User: The target is bacterial 3-hydroxyacyl-[acyl-carrier-protein] dehydratase, FabZ.

Target sequence: MFDINEIKNINKHRYPFLLLDRVLEYEEGKRAKGLKNVTINEAFFNGHFPEQPILPGVLIIESMAQLASILTKDMGNVLGFLSSIYNARFLKPVVPGDQLIIEVEIYQRVKNLYRIKAKAEVSEKKVAAANLGFIILNVNEIKGKMNE

Starting binder: MEIDDESEEKIAERLMSSKKIDPDSHYAMLLVMYLAQQSDKLFFDDTVNVRYDEKGRIIVRVRR

Predicted complex (target, then binder):
Amino acid sequence: MFDINEIKNINKHRYPFLLLDRVLEYEEGKRAKGLKNVTINEAFFNGHFPEQPILPGVLIIESMAQLASILTKDMGNVLGFLSSIYNARFLKPVVPGDQLIIEVEIYQRVKNLYRIKAKAEVSEKKVAAANLGFIILNVNEIKGKMNE
Amino acid sequence: MEIDDESEEKIAERLMSSKKIDPDSHYAMLLVMYLAQQSDKLFFDDTVNVRYDEKGRIIVRVRR
Repeated sequence: MFDINEIKNINKHRYPFLLLDRVLEYEEGKRAKGLKNVTINEAFFNGHFPEQPILPGVLIIESMAQLASILTKDMGNVLGFLSSIYNARFLKPVVPGDQLIIEVEIYQRVKNLYRIKAKAEVSEKKVAAANLGFIILNVNEIKGKMNE
Repeated sequence: MEIDDESEEKIAERLMSSKKIDPDSHYAMLLVMYLAQQSDKLFFDDTVNVRYDEKGRIIVRVRR
């Protein structure tokens, strides 16, 4: 289980784009379970939507990706990014007061490409699911490509 | 819509080598997902697929 300070040591994002409050379960290099509290205090609810606050689905995808990046914590100095989103479904609205429980699992790997199965639940009911293509690069590989 | 893992890896490797994608491309995927989600075509039973083609273009498909 990781608290927000431990997450901040792994994830480079900060307010307002840090979208993961806790890691509840962690199996190194395999799977993780995380928590995002959804509150009325999020600024984007002023625009999405003024009469009916609903968590944007893209932010659920980003929460899944940020949890997936936790699985890289023991891989050294690496950076991960989305390269594909497959079968993304948004099954129920997520609203202020909800606890978003996210699960990600690596189910395939080809070189630097990782296939990640992700789902999100509120009150044990699925609200979103997607399969993510996630590229993980060592920072030295990135510097080499930038220096050409 | 999903292509096989070996083909996707080869496309990604080629695009990274030619500098057509990089870690900031993460935000392009999110932007495309956001725009797809704002369409009237996204309902609870819809699925969204987003990937790169061989030329580095983002391909989006929504299926009902």

Reply: All structures and binding effects here are computed estimates, untested by experiment.

User: Briefly: Ile3Leu+Ile21Phe+Phe44Tyr and predicted binding?

Reply: It impairs it. Binder Phe21 packs on target Phe81, but binder Pro23 loses that same ring. Leu3's backbone hydrogen bond moves from target Arg115 to Tyr86, and Tyr44 trades packing on target Leu91 for a backbone bond with Phe90. The new contacts apparently don't repay the old.

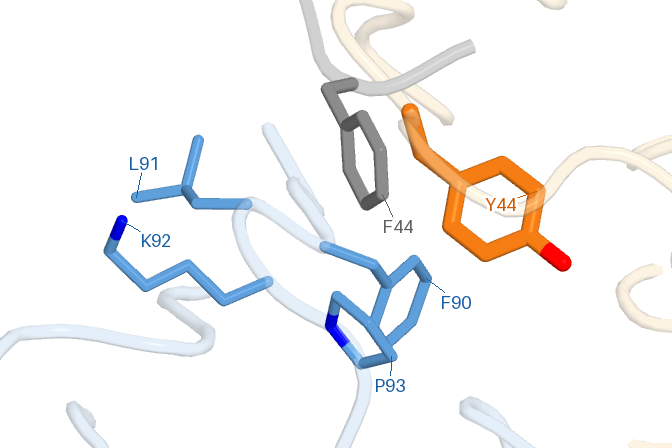
Phe44Tyr near target Phe90 and Leu91, with the old side chain gray, the new orange and target residues blue. These views use one predicted model apiece and draw its polar contacts as dashes; only those that persist from model to model count as bonds in the text.

User: How does Glu8Phe+Phe44Val+Val48Asn+Val50Ile stack up against the starting design?

Reply: Far behind in the predictions, with no reliable binding mode. Binder Glu8 normally forms a salt bridge with target Arg115 and hydrogen bonds with Ser84 and Tyr86, which phenylalanine cannot do. That is a plausible cause, though the strand substitutions may contribute.

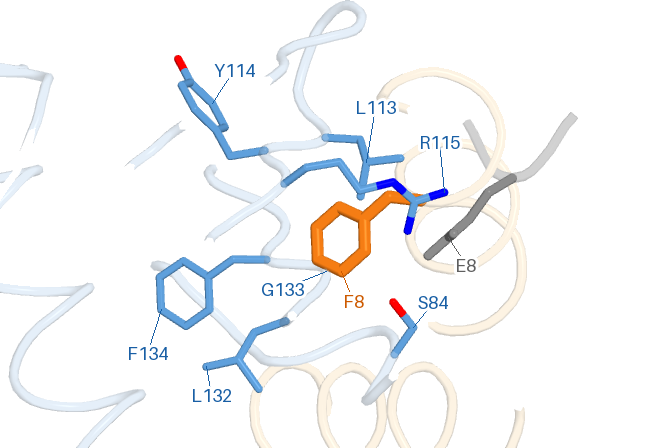
Glu8Phe overlaid on the earlier pose, near target Ser84 and Arg115.

User: Is Met16Ile+Lys19Arg+Asp22Glu+Met33Pro an improvement?

Reply: No, a predicted regression. Binder Ile16 adds target Phe81, while Arg19 exchanges a salt bridge with target Glu148 for contact with Met146. Proline, which tends to disrupt helices, gives up Met33's packing on target Val58 and Phe90 and only grazes Ile85, probably leaving that hydrophobic patch underfilled.

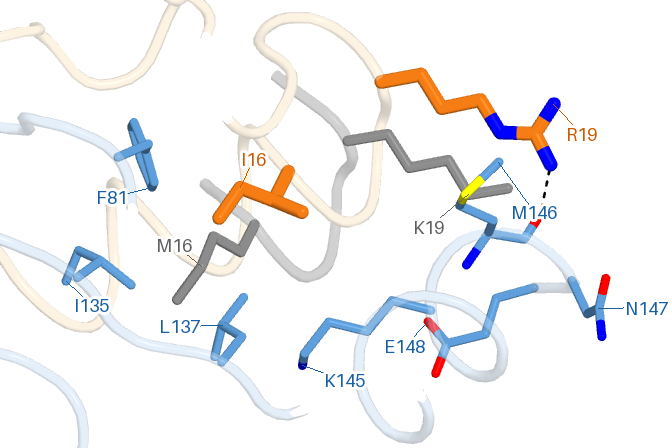
Met16Ile+Lys19Arg near target Phe81, Met146 and Glu148.

User: After Asp5Trp+Glu8Lys+Met29Ala+Phe44Leu, is the binder expected to bind more or less avidly?

Reply: Far less avidly, it seems, and its placement becomes uncertain. Both acids paired with target Arg115 disappear, and Lys8 could repel it. Alanine is also too short to reproduce binder Met29's packing along target Leu82, Ser83 and Ser84.

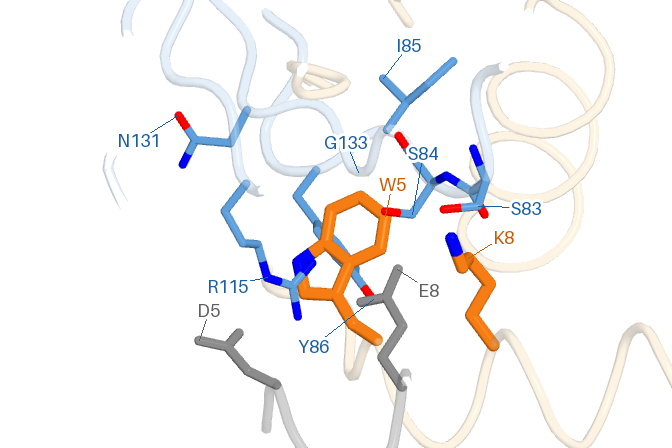
Glu8Lys+Asp5Trp overlaid on the earlier pose, near target Tyr86 and Arg115.

User: Does Glu2Asp+Asp5Glu+Phe44Tyr reduce predicted affinity?

Reply: Yes, it seems to decrease, although every charge is preserved. Binder Glu5 keeps its bonds to target Gln108 and Arg115, but the shorter Asp2 leaves target Tyr86. Binder Glu8 also loses its hydrogen bond to Tyr86, and Ile3 its bond to Arg115, suggesting that reach matters here.

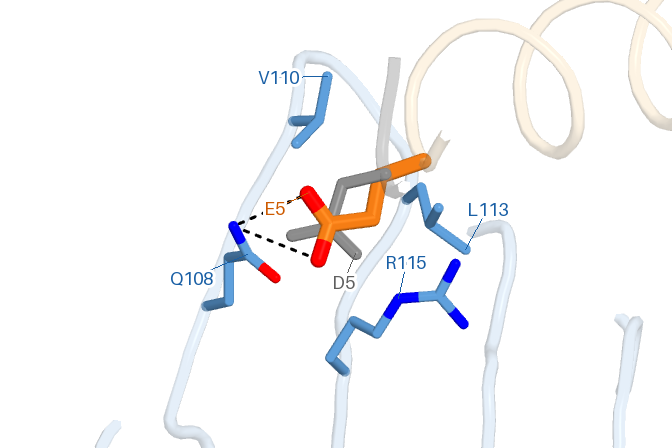
Asp5Glu near target Gln108 and Arg115.

User: Briefly: Glu2Leu+Phe44His+Asp46Asn?

Reply: It impairs modeled binding. Binder Leu2 still rests on target Tyr86, Asn46 stays peripheral, and His44 replaces packing on target Leu91 with a hydrogen bond to its backbone. Binder Ile3 loses target Arg115 and His26 loses Phe81, but other contacts form, so the cause is unclear.

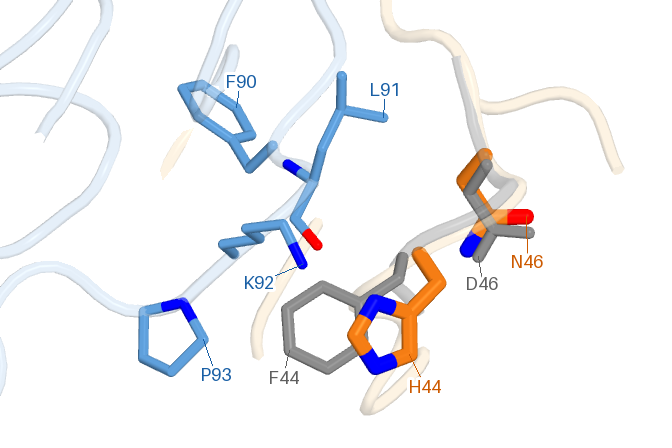
Phe44His+Asp46Asn near target Phe90, Leu91 and Pro93.

User: How does Glu2Met+Glu9Asp+Lys19Ala compare?

Reply: It is predicted far behind, without a dependable pose. Binder Glu9 lies against target Val110, Lys111 and Leu113, and aspartate offers less chain to pack there. Ala19 also forfeits the salt bridge to target Glu148. Either loss could matter.

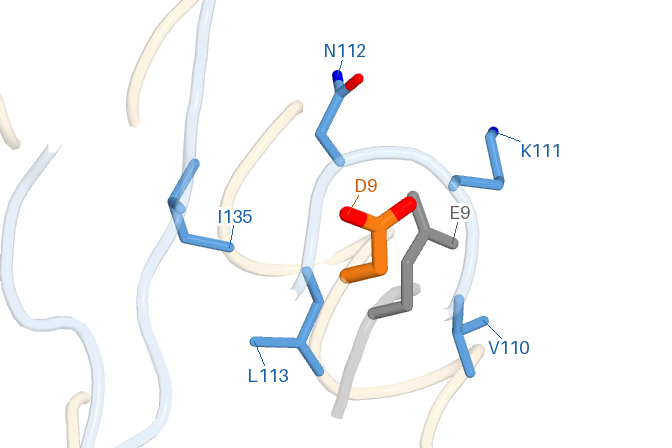
Glu9Asp near target Val110, Lys111 and Leu113.

User: Does Ser7Glu+Met16Leu+Phe44Tyr improve binding?

Reply: No, predicted binding is neither better nor worse. Binder position 7 still has no stable partner, Leu16 moves from target Ile135 and Leu137 to Phe81, and Tyr44 adds target Pro93. Binder Pro23 loses target Leu79 and Phe81, so gains and losses may cancel. The starting sequence remains the working design.

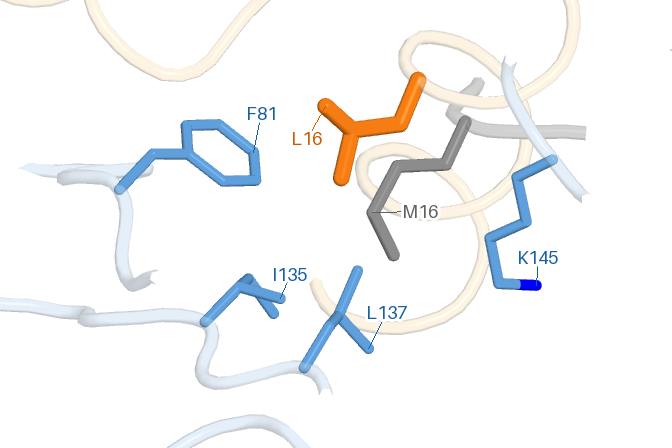
Met16Leu near target Phe81, Ile135 and Leu137.

User: More or less avid after Pro23His+Gln37Lys+Gln38Ser+Tyr52Asp?

Reply: Much less, by prediction, with no clear docking position. Binder Gln37's amide bonds to the backbone of target Gly57 and Val58, where a charged lysine may fit poorly. Pro23's hydrophobic seat on target Leu79, Phe81 and Ile142 changes too, as does Tyr52's contact with target Ser83, so no single cause stands out.

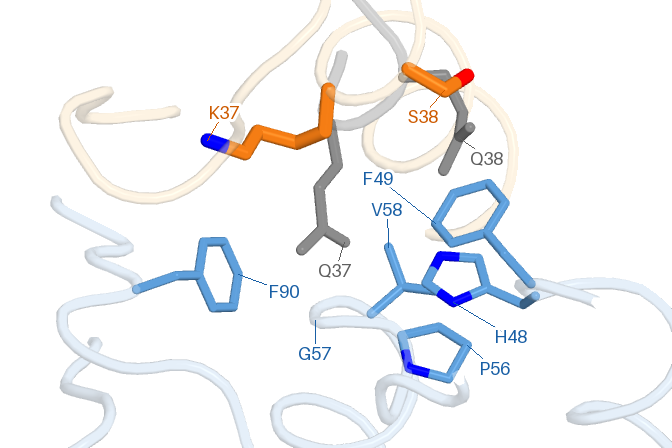
Gln37Lys+Gln38Ser near target His48, Gly57 and Val58.

User: Does Asp5Ser+Met16Gln+Lys19Arg+Val50Thr reduce affinity?

Reply: Yes, predicted affinity falls sharply, and the complex is poorly defined. Binder Met16 packs on target Ile135 and Leu137, and Val50 on target Ile85, so polar replacements probably suit neither site. Ser5 also gives up a salt bridge to target Arg115, though its share cannot be separated.

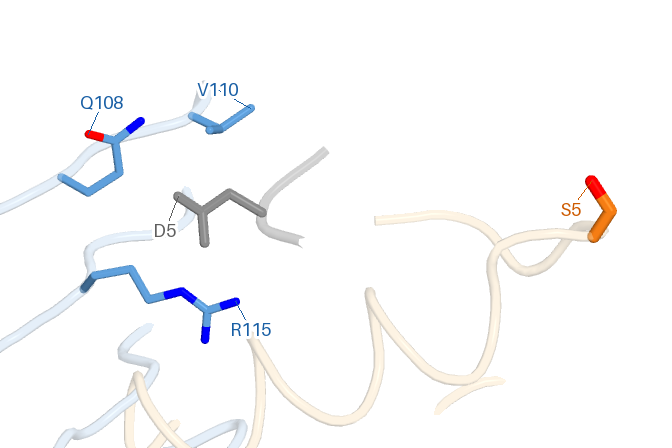
Asp5Ser overlaid on the earlier pose, near target Gln108 and Arg115.

User: Briefly: Glu13Asp+Lys19Glu+Leu30Tyr?

Reply: It greatly impairs predicted binding, leaving no trustworthy pose. Binder Leu30 sits among target Phe17, Val58 and Glu62, where tyrosine may be too bulky. Glu19 turns attraction to target Glu148 into possible repulsion, and Asp13 has less reach toward target Lys111.

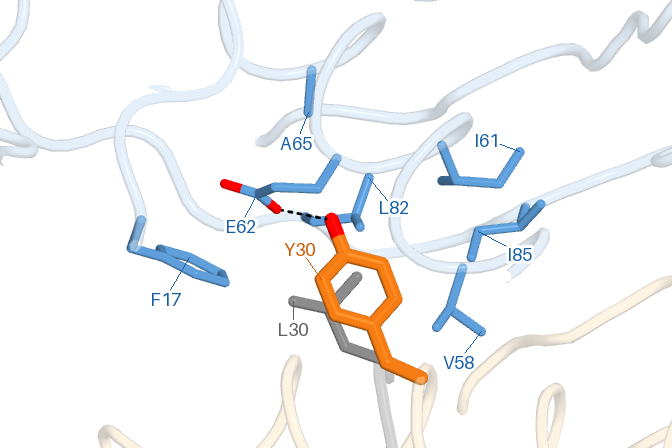
Leu30Tyr near target Phe17, Val58 and Glu62.

User: How does Asp5Trp+Glu8Ile+Arg51Phe stack up?

Reply: Far behind, with the models unable to place it reliably. Hydrophobic residues replace both of the binder's salt bridges to target Arg115, probably leaving that charge without a partner. Position 51, which lies on target Tyr86, changes as well.

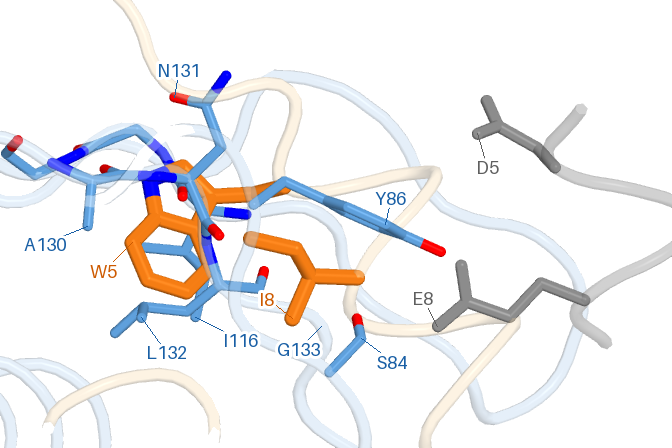
Asp5Trp+Glu8Ile overlaid on the earlier pose, near target Ser84 and Tyr86.

User: Is Ser17Asp+Lys19Asp+Leu30Glu+Asn49Gln an improvement?

Reply: No, a large predicted regression with an unresolved pose. Binder Glu30 would bring negative charge into a mostly hydrophobic site beside target Glu62, and Asp19 would face target Glu148. Lengthening Asn49 may also disturb its hydrogen bond to target Asn87's backbone.

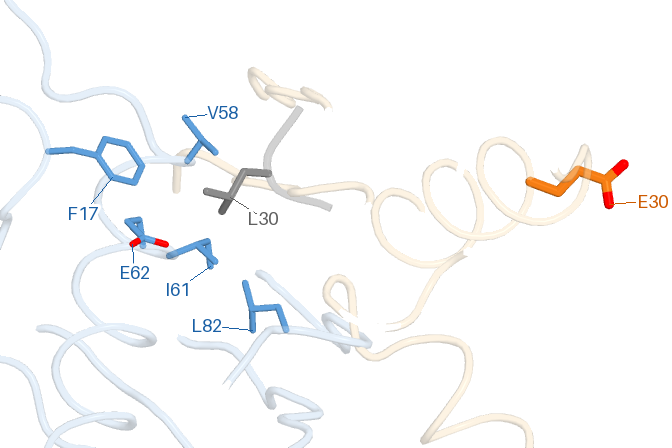
Leu30Glu overlaid on the earlier pose, near target Val58 and Glu62.

User: More or less avid after Ile3Leu+Asp5Ala+Val50Ile?

Reply: Far more avid, the models suggest, and this becomes the working design. Binder Ala5 still packs on target Arg115 without the salt bridge, so that acid is dispensable while Glu8 remains. Leu3 keeps the backbone bond to Arg115, Ile50 keeps its pairing with target Ile85, and binder Met33 gains target Ile61. Alanine's helix preference and isoleucine's extra bulk may help, but neither is isolated. Ile3Leu and Val50Ile each appear in an earlier, weaker design, so their companions matter.

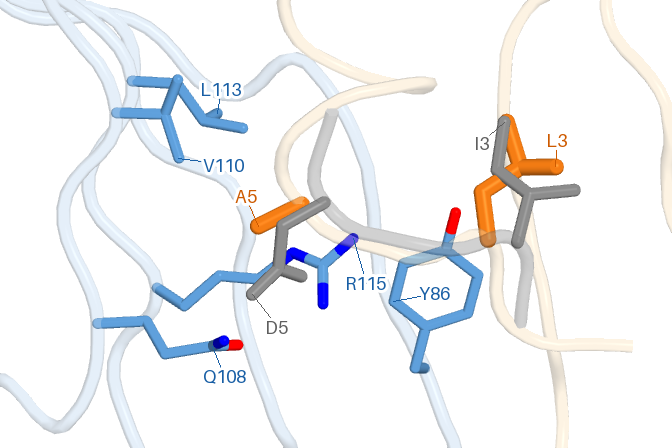
Asp5Ala+Ile3Leu near target Tyr86, Gln108 and Arg115.

User: Does Met1Phe+Glu2His+Tyr34His+Arg51Met reduce the working design's affinity?

Reply: Yes, predicted affinity decreases. Binder His2 lacks the salt bridge that Glu2 now makes with target Arg115, and Met51 only brushes target Tyr86, where arginine packs. His34 retains target Val58, but nearby binder Gln37 loses its backbone bond to Val58 and its packing on Gly57.

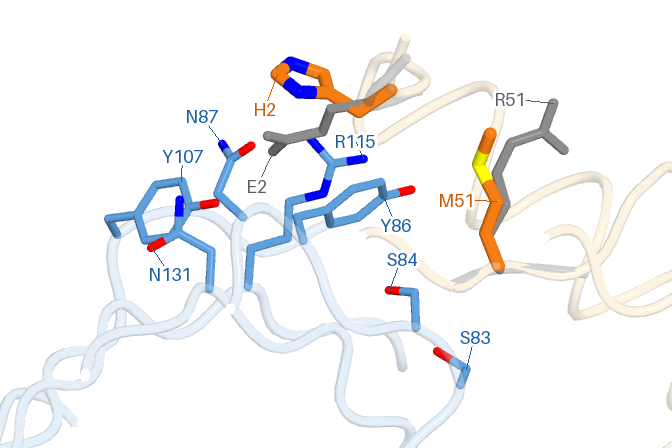
Glu2His+Arg51Met near target Tyr86 and Arg115.

User: Briefly: Glu2Lys+Tyr34Asp+Phe44Tyr?

Reply: Essentially no predicted effect, so the working design stands. Binder Lys2 still packs on target Tyr86 despite a like charge near Arg115, Asp34 still touches target Val58, and Tyr44 makes only glancing contact. This suggests that Glu2's lost salt bridge alone doesn't explain the previous decline.

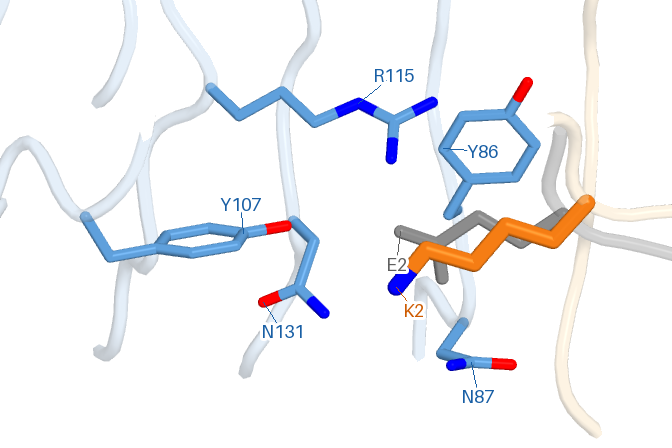
Glu2Lys near target Tyr86 and Arg115.

User: How does Ala12Ile+Met29Leu+Met33Leu+Tyr52Phe compare with the working design?

Reply: It is predicted ahead and takes over as the working design. Binder Ile12 packs on target Ser83 and Ile135, where alanine hardly reaches, though Met16 releases target Ile135 and Leu137. Leu29 keeps target Leu82 and Ser83, Leu33 keeps Val58, Ile61 and Phe90, and Phe52 stays on Ser83. Fuller packing at position 12 and less flexible leucines may together explain the gain.

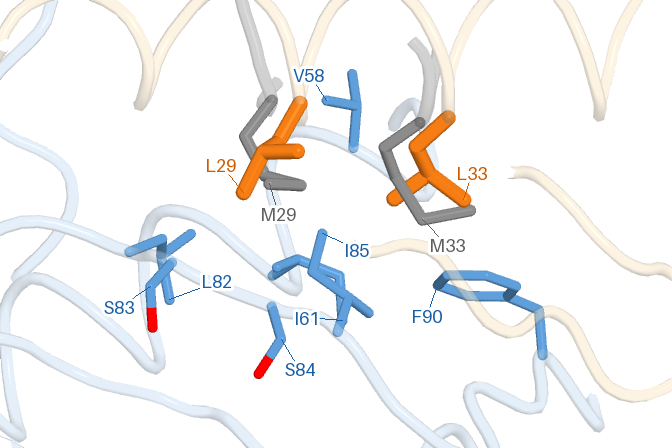
Met33Leu+Met29Leu near target Val58, Ile61, Leu82 and Phe90.

User: Does Ala5Gly+Glu8Tyr+Glu9Ala+Phe52Asp improve on that?

Reply: No, it is a large predicted regression, with no convincing pose. Binder Tyr8 cannot form the salt bridge to target Arg115, Ala9 offers little to target Val110, Lys111 and Leu113, and glycine may loosen the helix. Asp52 also removes the ring against target Ser83.

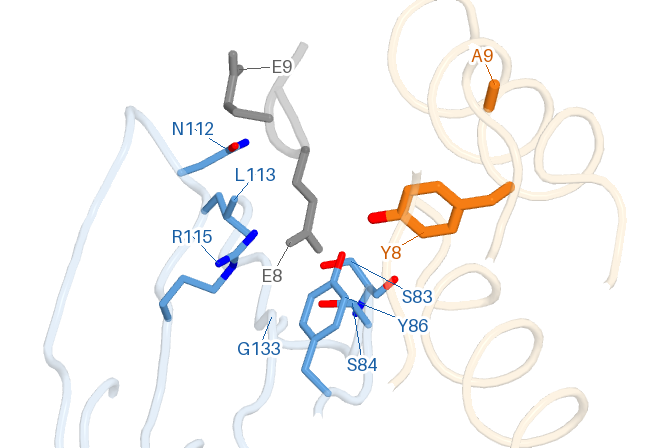
Glu8Tyr+Glu9Ala overlaid on the earlier pose, near target Leu113 and Arg115.

User: More or less avid after Leu29Ile+Leu30Tyr+Val48Ile+Asn49Glu?

Reply: Far less avid, according to the models. Binder Tyr30 leaves target Val58 and hydrogen-bonds to target Glu62, while binder His26 loses its own bond to Glu62 and Tyr27 loses target Phe17. The larger ring may displace its neighbors. Glu49 also drops the bond to target Asn87, and new packing by Ile29 on target Ile85 and Ile48 on Phe90 apparently doesn't compensate.

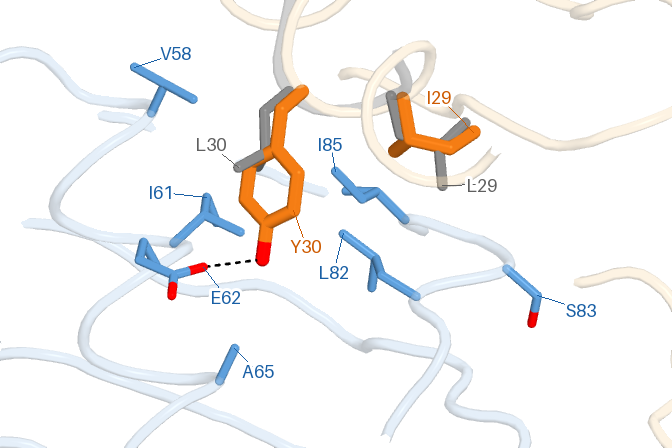
Leu30Tyr+Leu29Ile near target Val58, Glu62 and Leu82.

User: Which design is best overall?

Reply: The one carrying Ile3Leu+Asp5Ala+Val50Ile and Ala12Ile+Met29Leu+Met33Leu+Tyr52Phe, predicted to bind far better than the start.

Final sequence: MELDAESEEKIIERLMSSKKIDPDSHYALLLVLYLAQQSDKLFFDDTVNIRFDEKGRIIVRVRR

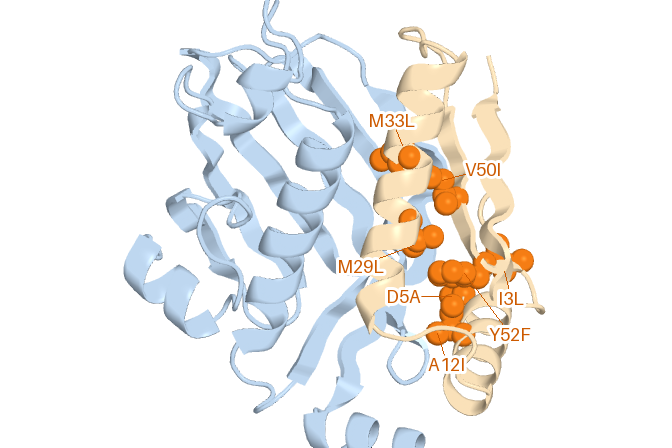
The final complex, with the target pale blue, the binder pale orange and substituted side chains as orange spheres.

User: What does this target want from a binder?

Reply: The predictions favor two helices and a strand, though grouped substitutions make each position's role an inference. On the first helix, they favor Glu8 against target Arg115, Glu9 along target Val110, Lys111 and Leu113, a small alanine at position 5, and isoleucine at 12 against target Ile135.

On the second helix, they favor leucines at 29, 30 and 33 over target Leu82, Val58, Ile61 and Phe90. Around these, binder His26 bonds to target Glu62, Tyr27 to target His13, and Gln37 to target Val58's backbone. The strand pairs with target Ile85, Asn87 and Ala88, favoring hydrophobic residues at 48 and 50, asparagine at 49 and an aromatic at 52. Binder positions 2, 7, 34 and 44 appear more tolerant.

The predictions disfavor replacing Glu8, shortening Glu9, putting tyrosine or an acid at 30, proline at 33, or acids at 19 and 52, and making the hydrophobic contacts at 16 and 50 polar.